A tryptophan sits among the helical residues that form this site on an acylphosphatase from unclassified Bacteroidota, with both hydrophobic and charged side chains nearby.

Target sequence: MNSVSRVRIVITGNAQRVGFRHRAFQAAVALGITGKAMYVDQSLVIEAEGNDSDLGMFISWCHKGPAGSVIDNIEVVAIEKLHSKSFDIVSGVLAAKPLVTINV

Starting design, an 89-residue minibinder: MTQIEKLIKEAEEIIEDLQKKLKGAGSLSPAETAKIMKKFADLIDILIELRPLVEQDPDSKEAKKEVKKLDKENKKLMKKFMKLLKKNN

Nothing here comes from a binding experiment; every structure and outcome is a prediction. Each mutant is built on and compared with the current lead, the best design so far. Mutated residues always belong to the binder, which meets the target through helices 2 and 3.

## Mutant 1

In helix 3, K75, K79 and M82 rest against target M57, S53 and D52, respectively; K39 in helix 2 has no steady contact. Should I expect K39->H, K75->R, K79->L and M82->Q to change binding?

Result: Yes, for the better, as predicted; this becomes the current lead. R75 adds a salt bridge to target D54, Q82 hydrogen-bonds to the D52 backbone, and L79 keeps the S53 contact. The new polar links plausibly explain the gain.

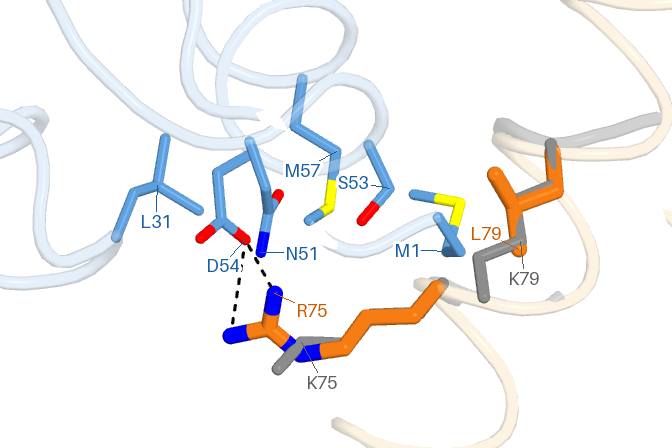
K75->R and K79->L near target S53, D54 and M57, with old side chains gray, new ones orange and target residues blue. These views use one predicted model apiece and draw its polar contacts as dashes; the discussion ignores those that don't recur across predictions.

## Mutant 2

D45 in helix 2 forms salt bridges with target R23 and K64 and hydrogen-bonds to W61, while M78 in helix 3 lies against S53, G56 and M57. Is binding impaired by D45->L and M78->L?

Result: Yes, severely in the prediction, with no reliable pose. Leucine cannot replace aspartate's polar bonds, though either mutation could be responsible.

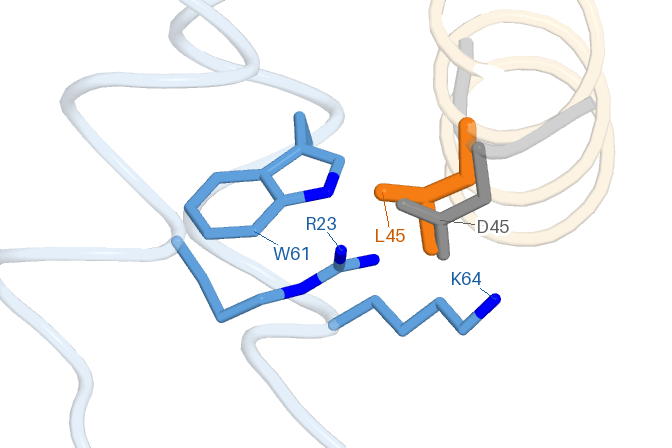
D45->L, overlaid on the earlier pose, near target R23, W61 and K64.

## Mutant 3

A41 in helix 2 touches target W61 and K64, D42 pairs with K64, R75 meets D54 and M57, and L79 touches S53. Do A41->Q, D42->L, R75->K and L79->E sacrifice binding strength?

Result: Yes, predicted strength falls sharply, and the pose is uncertain. Removing one acid from beside target K64 and adding another near D54 may both hurt.

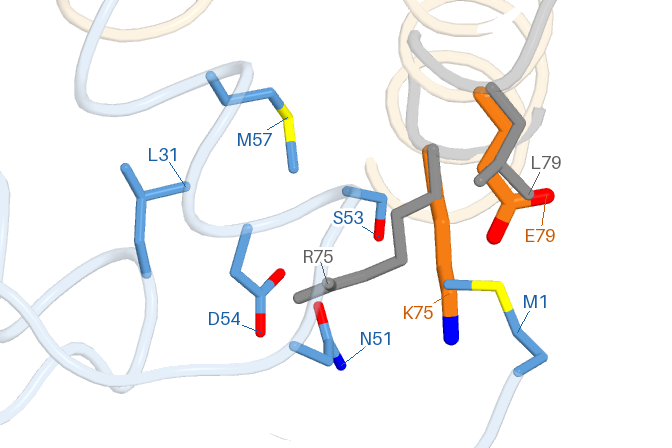
R75->K and L79->E, overlaid on the earlier pose, near target S53, D54 and M57.

## Mutant 4

D42 pairs with target K64, and M78 covers S53, G56 and M57. Estimate whether D42->L with M78->I improves, impairs or maintains binding.

Result: It likely impairs binding greatly; the model finds no dependable pose. Leucine cannot form the salt bridge, and branched side chains may fit position 78 less well than flexible methionine.

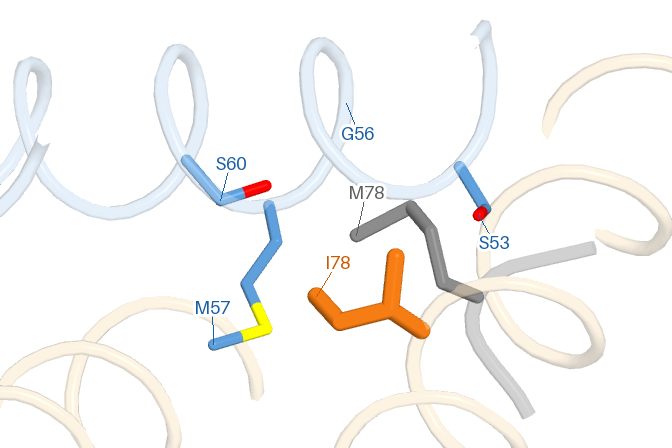
M78->I near target S53, G56, M57 and S60.

## Mutant 5

In helix 2, F40 grazes target S60 and R51 grazes A30. Should I expect F40->Y and R51->M to leave binding intact?

Result: No, predicted binding is much worse. M51 settles against target A30, Y40 skims M57 and S60, and binder I44 and I48 gain contacts, while binder N74 loses target M57. These shifts hardly explain so large a drop.

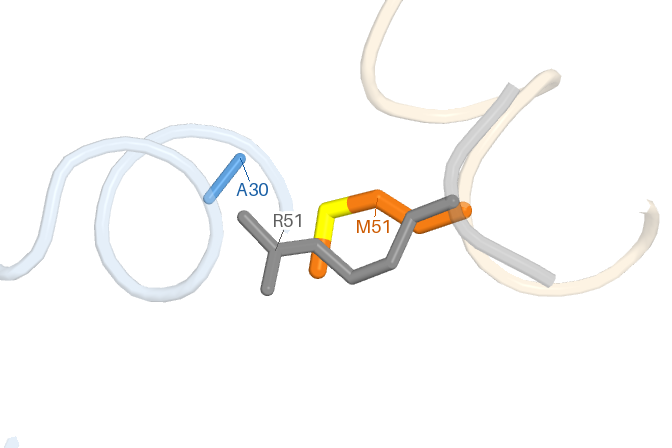
R51->M beside target A30.

## Mutant 6

F40 brushes target S60, and Q82 hydrogen-bonds to the D52 backbone. Is binding impaired by F40->Y and Q82->I?

Result: Yes, heavily, according to the model. Y40 rests on target S60, I82 touches D52 without the hydrogen bond, and binder N74 again leaves M57. Tyrosine's added hydroxyl is a suspect in both mutants, but is never tested alone.

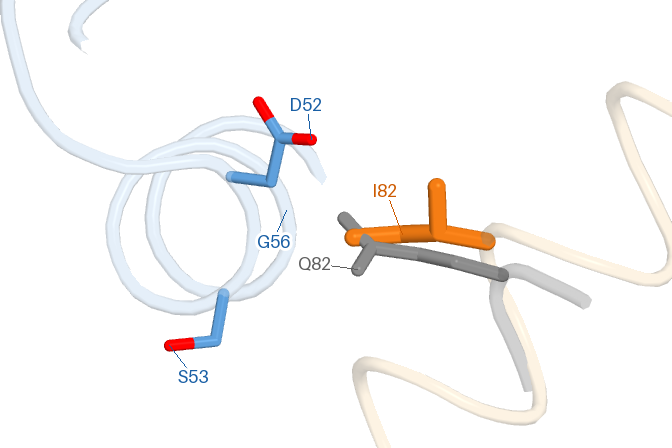
Q82->I near target D52, S53 and G56.

## Mutant 7

R51 lightly touches target A30, while R75 pairs with D54 and lies on M57. Do R51->W and R75->Q sacrifice binding strength?

Result: Yes, much of the predicted strength goes. W51 still only grazes A30. Q75 keeps M57 and hydrogen-bonds to target S53 and D54, but neutral bonds may be a poor substitute for the salt bridge.

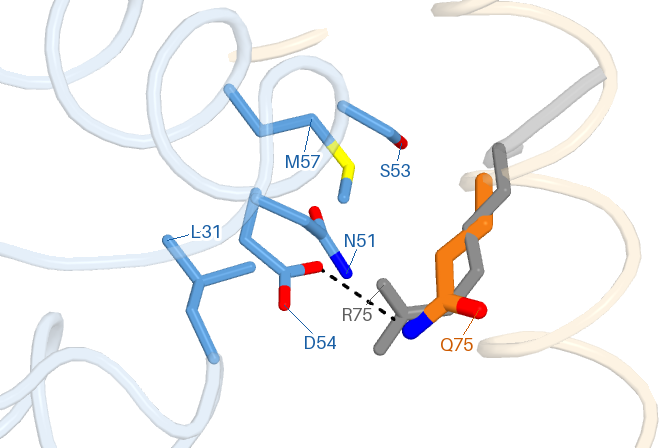
R75->Q near target S53, D54 and M57.

## Mutant 8

In helix 2, M37 contacts target S60 and H63, I44 sits against L31, M57 and W61, and R51 grazes A30; F81 in helix 3 brushes S60. Estimate how M37->L, I44->A, R51->E and F81->H affect binding.

Result: They likely impair it severely, leaving no trustworthy pose. Alanine may be too small for the hydrophobic patch, although the other mutations cloud that reading.

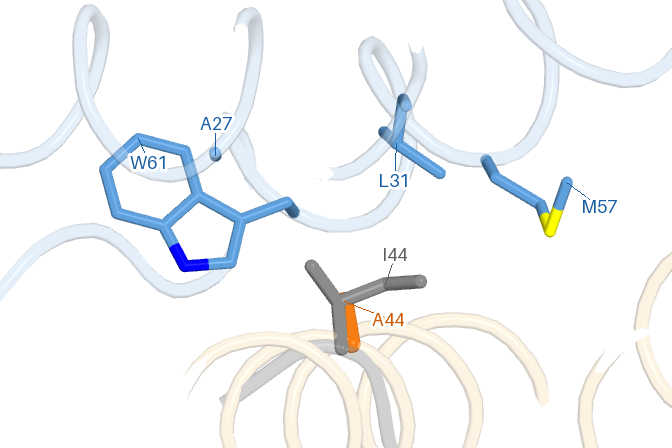
I44->A, overlaid on the earlier pose, near target A27, L31, M57 and W61.

## Mutant 9

A41 meets target W61 and K64, R51 skims A30, R75 engages D54 and M57, and L79 touches S53. Should I expect A41->Q, R51->Q, R75->Q and L79->F to change binding?

Result: Yes, much for the worse in the model, which cannot place the binder with confidence. Losing the charge opposite target D54 is one possible cause.

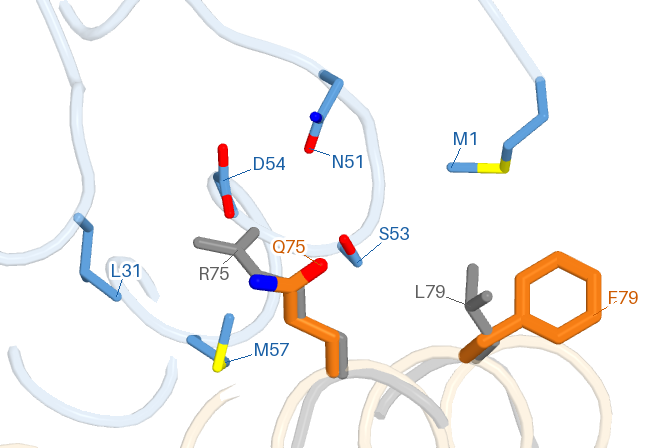
R75->Q and L79->F, overlaid on the earlier pose, near target S53, D54 and M57.

## Mutant 10

A11 in helix 1 has no steady contact, and I44 lies against target L31, M57 and W61. Is binding impaired by A11->G and I44->V?

Result: Not at all; predicted binding is greatly enhanced, making this the current lead. V44 keeps those partners and adds target A27, while binder I48 reaches R23 and binder R51 reaches V29. Valine may let helix 2 seat more snugly while still filling the patch, though an indirect effect of G11 remains possible.

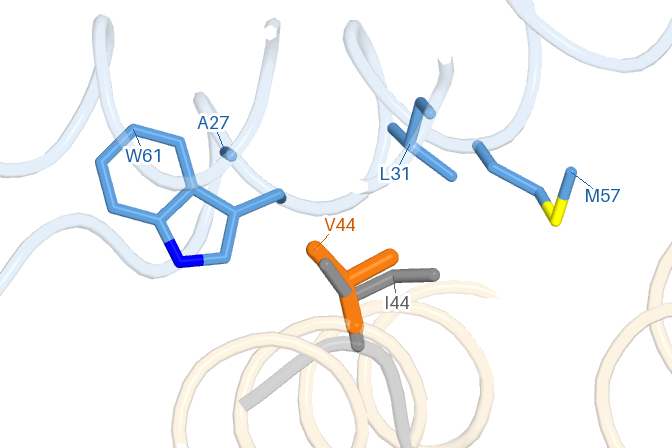
I44->V among target A27, L31, M57 and W61.

## Mutant 11

M37 rests on target S60 and H63, and D42 pairs with K64. Do M37->Q and D42->S sacrifice binding strength?

Result: Yes, predicted strength drops. Q37 keeps its partners, but S42 only brushes K64, and binder R51 loses target V29. The missing salt bridge is a likely contributor.

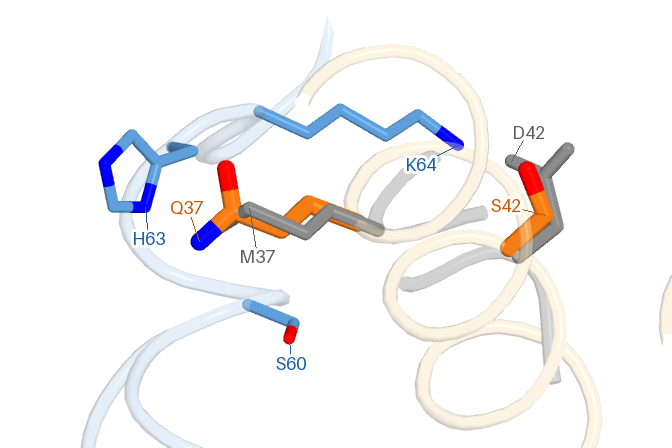
M37->Q and D42->S near target S60, H63 and K64.

## Mutant 12

In helix 3, D71 has no steady contact and N74 touches target M57. Estimate whether D71->K with N74->A improves, impairs or maintains binding.

Result: It likely improves binding, and this becomes the current lead. K71 hydrogen-bonds to the target A30 backbone, and A74 keeps M57. Lysine offers a long-reaching donor that aspartate lacks, while alanine favors helices and may suit its nonpolar neighbor.

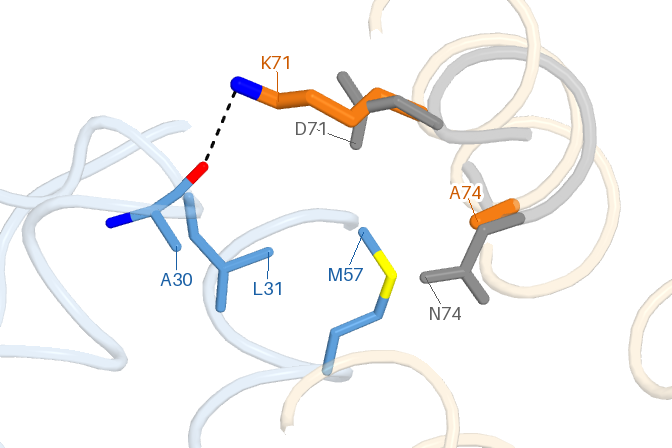
N74->A and D71->K near target A30, L31 and M57.

## Mutant 13

M37 meets target S60 and H63, F40 now lies on M57, V44 fills the patch beside W61, and Q82 bonds to the D52 backbone. Should I expect M37->I, F40->S, V44->R and Q82->D to leave binding intact?

Result: No, it is predicted to be far worse, with the pose in doubt. Plausible causes include a bulky charge in the hydrophobic patch and an acid beside target D52.

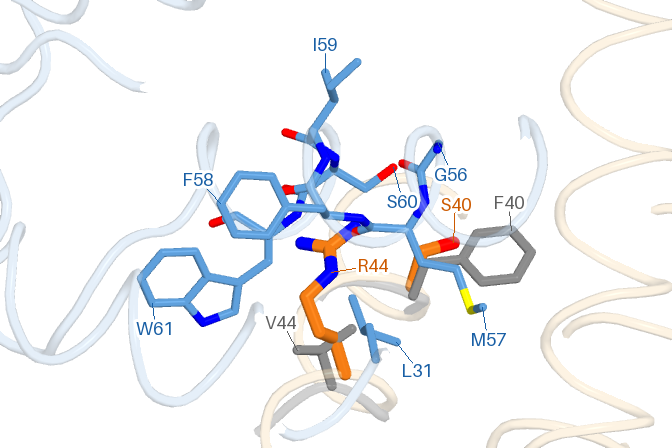
V44->R and F40->S, overlaid on the earlier pose, near target L31, M57, S60 and W61.

## Mutant 14

F40 touches target M57, and L79 touches S53. Is binding impaired by F40->I and L79->F?

Result: No, predicted binding is roughly preserved, and the current lead stays. I40 contacts target M57 and S60, while F79 only skims M1, N2 and S53. Both positions seem to accept another nonpolar side chain.

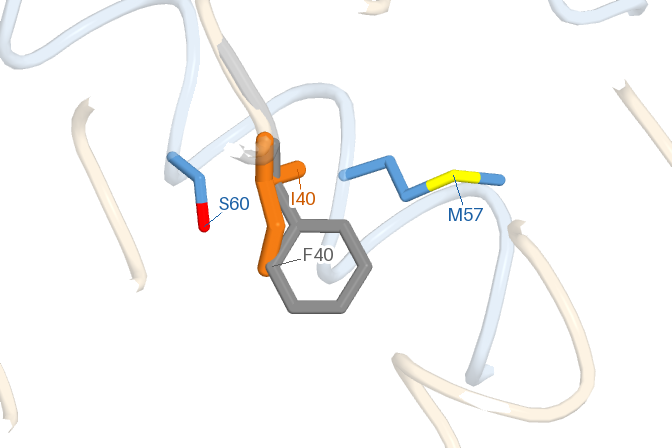
F40->I beside target M57 and S60.

## Mutant 15

In helix 2, I48 lies against target R23, Q26 and A27, and V54 has no steady contact. Do I48->V and V54->F sacrifice binding strength?

Result: No, predicted strength is about the same, so the current lead remains. V48 keeps Q26 and A27, F54 makes no steady contact, and binder R51 gains target A30. Binder D45 and E49 lose their salt bridges to target R23, and A74 leaves M57, suggesting these contacts are dispensable here.

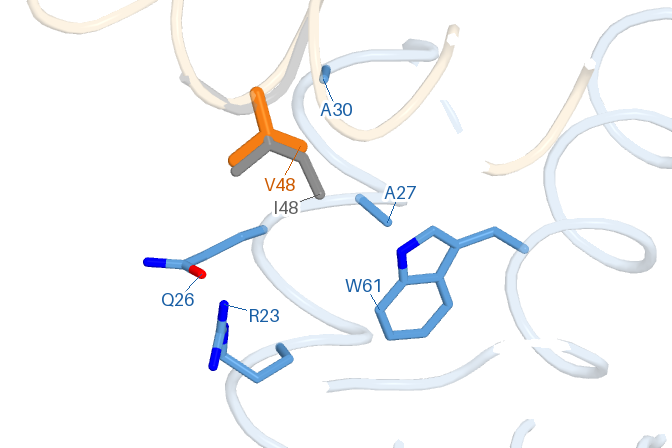
I48->V near target R23, Q26 and A27.

## Mutant 16

A41 touches target W61 and K64, while R75 rests on S53 and pairs with D54. Estimate how A41->R and R75->E affect binding.

Result: They likely impair it. R41 adds target S60 and binder K71 gains L31, but E75 puts a like charge beside D54. Binder D42 also loses its bridge to K64, M37 loses H63 and V44 loses A27. Charge repulsion probably contributes.

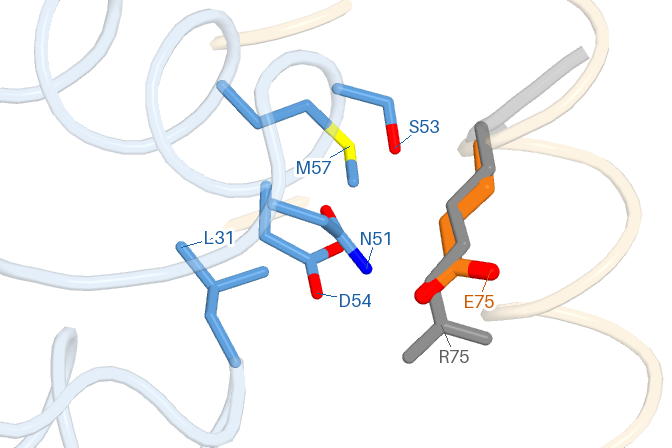
R75->E near target S53, D54 and M57.

## What this target wants

Mutant 12 is the best design overall, predicted to bind far better than the start and with a confident interface. It carries A11->G, K39->H, I44->V, D71->K, N74->A, K75->R, K79->L and M82->Q.

Final sequence: MTQIEKLIKEGEEIIEDLQKKLKGAGSLSPAETAKIMKHFADLVDILIELRPLVEQDPDSKEAKKEVKKLKKEARKLMLKFQKLLKKNN

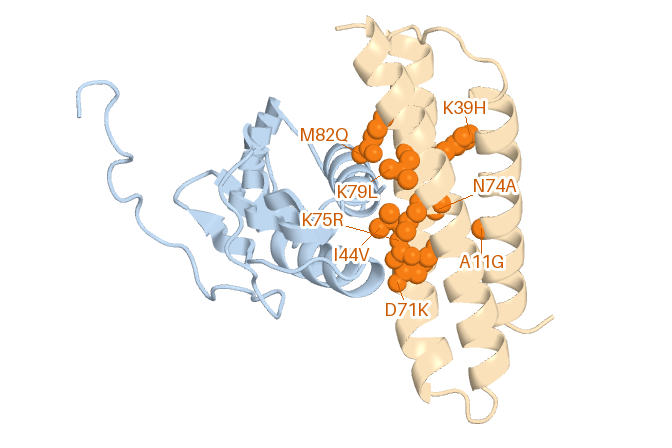
The final complex, with the target pale blue, the binder pale orange and side chains that differ from the start as orange spheres.

Every mutant combines mutations, so individual preferences are inferred. The predictions favor a compact hydrophobic residue at binder position 44, here valine, against target A27, L31, M57 and W61. Binder A41, A74 and M78 continue the packing around target W61 and M57, while positions 40, 48 and 79 tolerate some nonpolar substitution.

Around that center, the predictions favor complementary charges: binder D42 and D45 facing target K64, with D45 also bonding to W61, and binder R75 facing target D54. Binder K71 and Q82 supply hydrogen bonds to the target backbone at A30 and D52.

They argue against removing the acids at binder positions 42 and 45, placing acids near target D52 or D54, and putting alanine or arginine at 44. Tyrosine at 40 and replacements of M37, A41, R51 or M78 appear only in mutants predicted to be worse, so these also call for caution.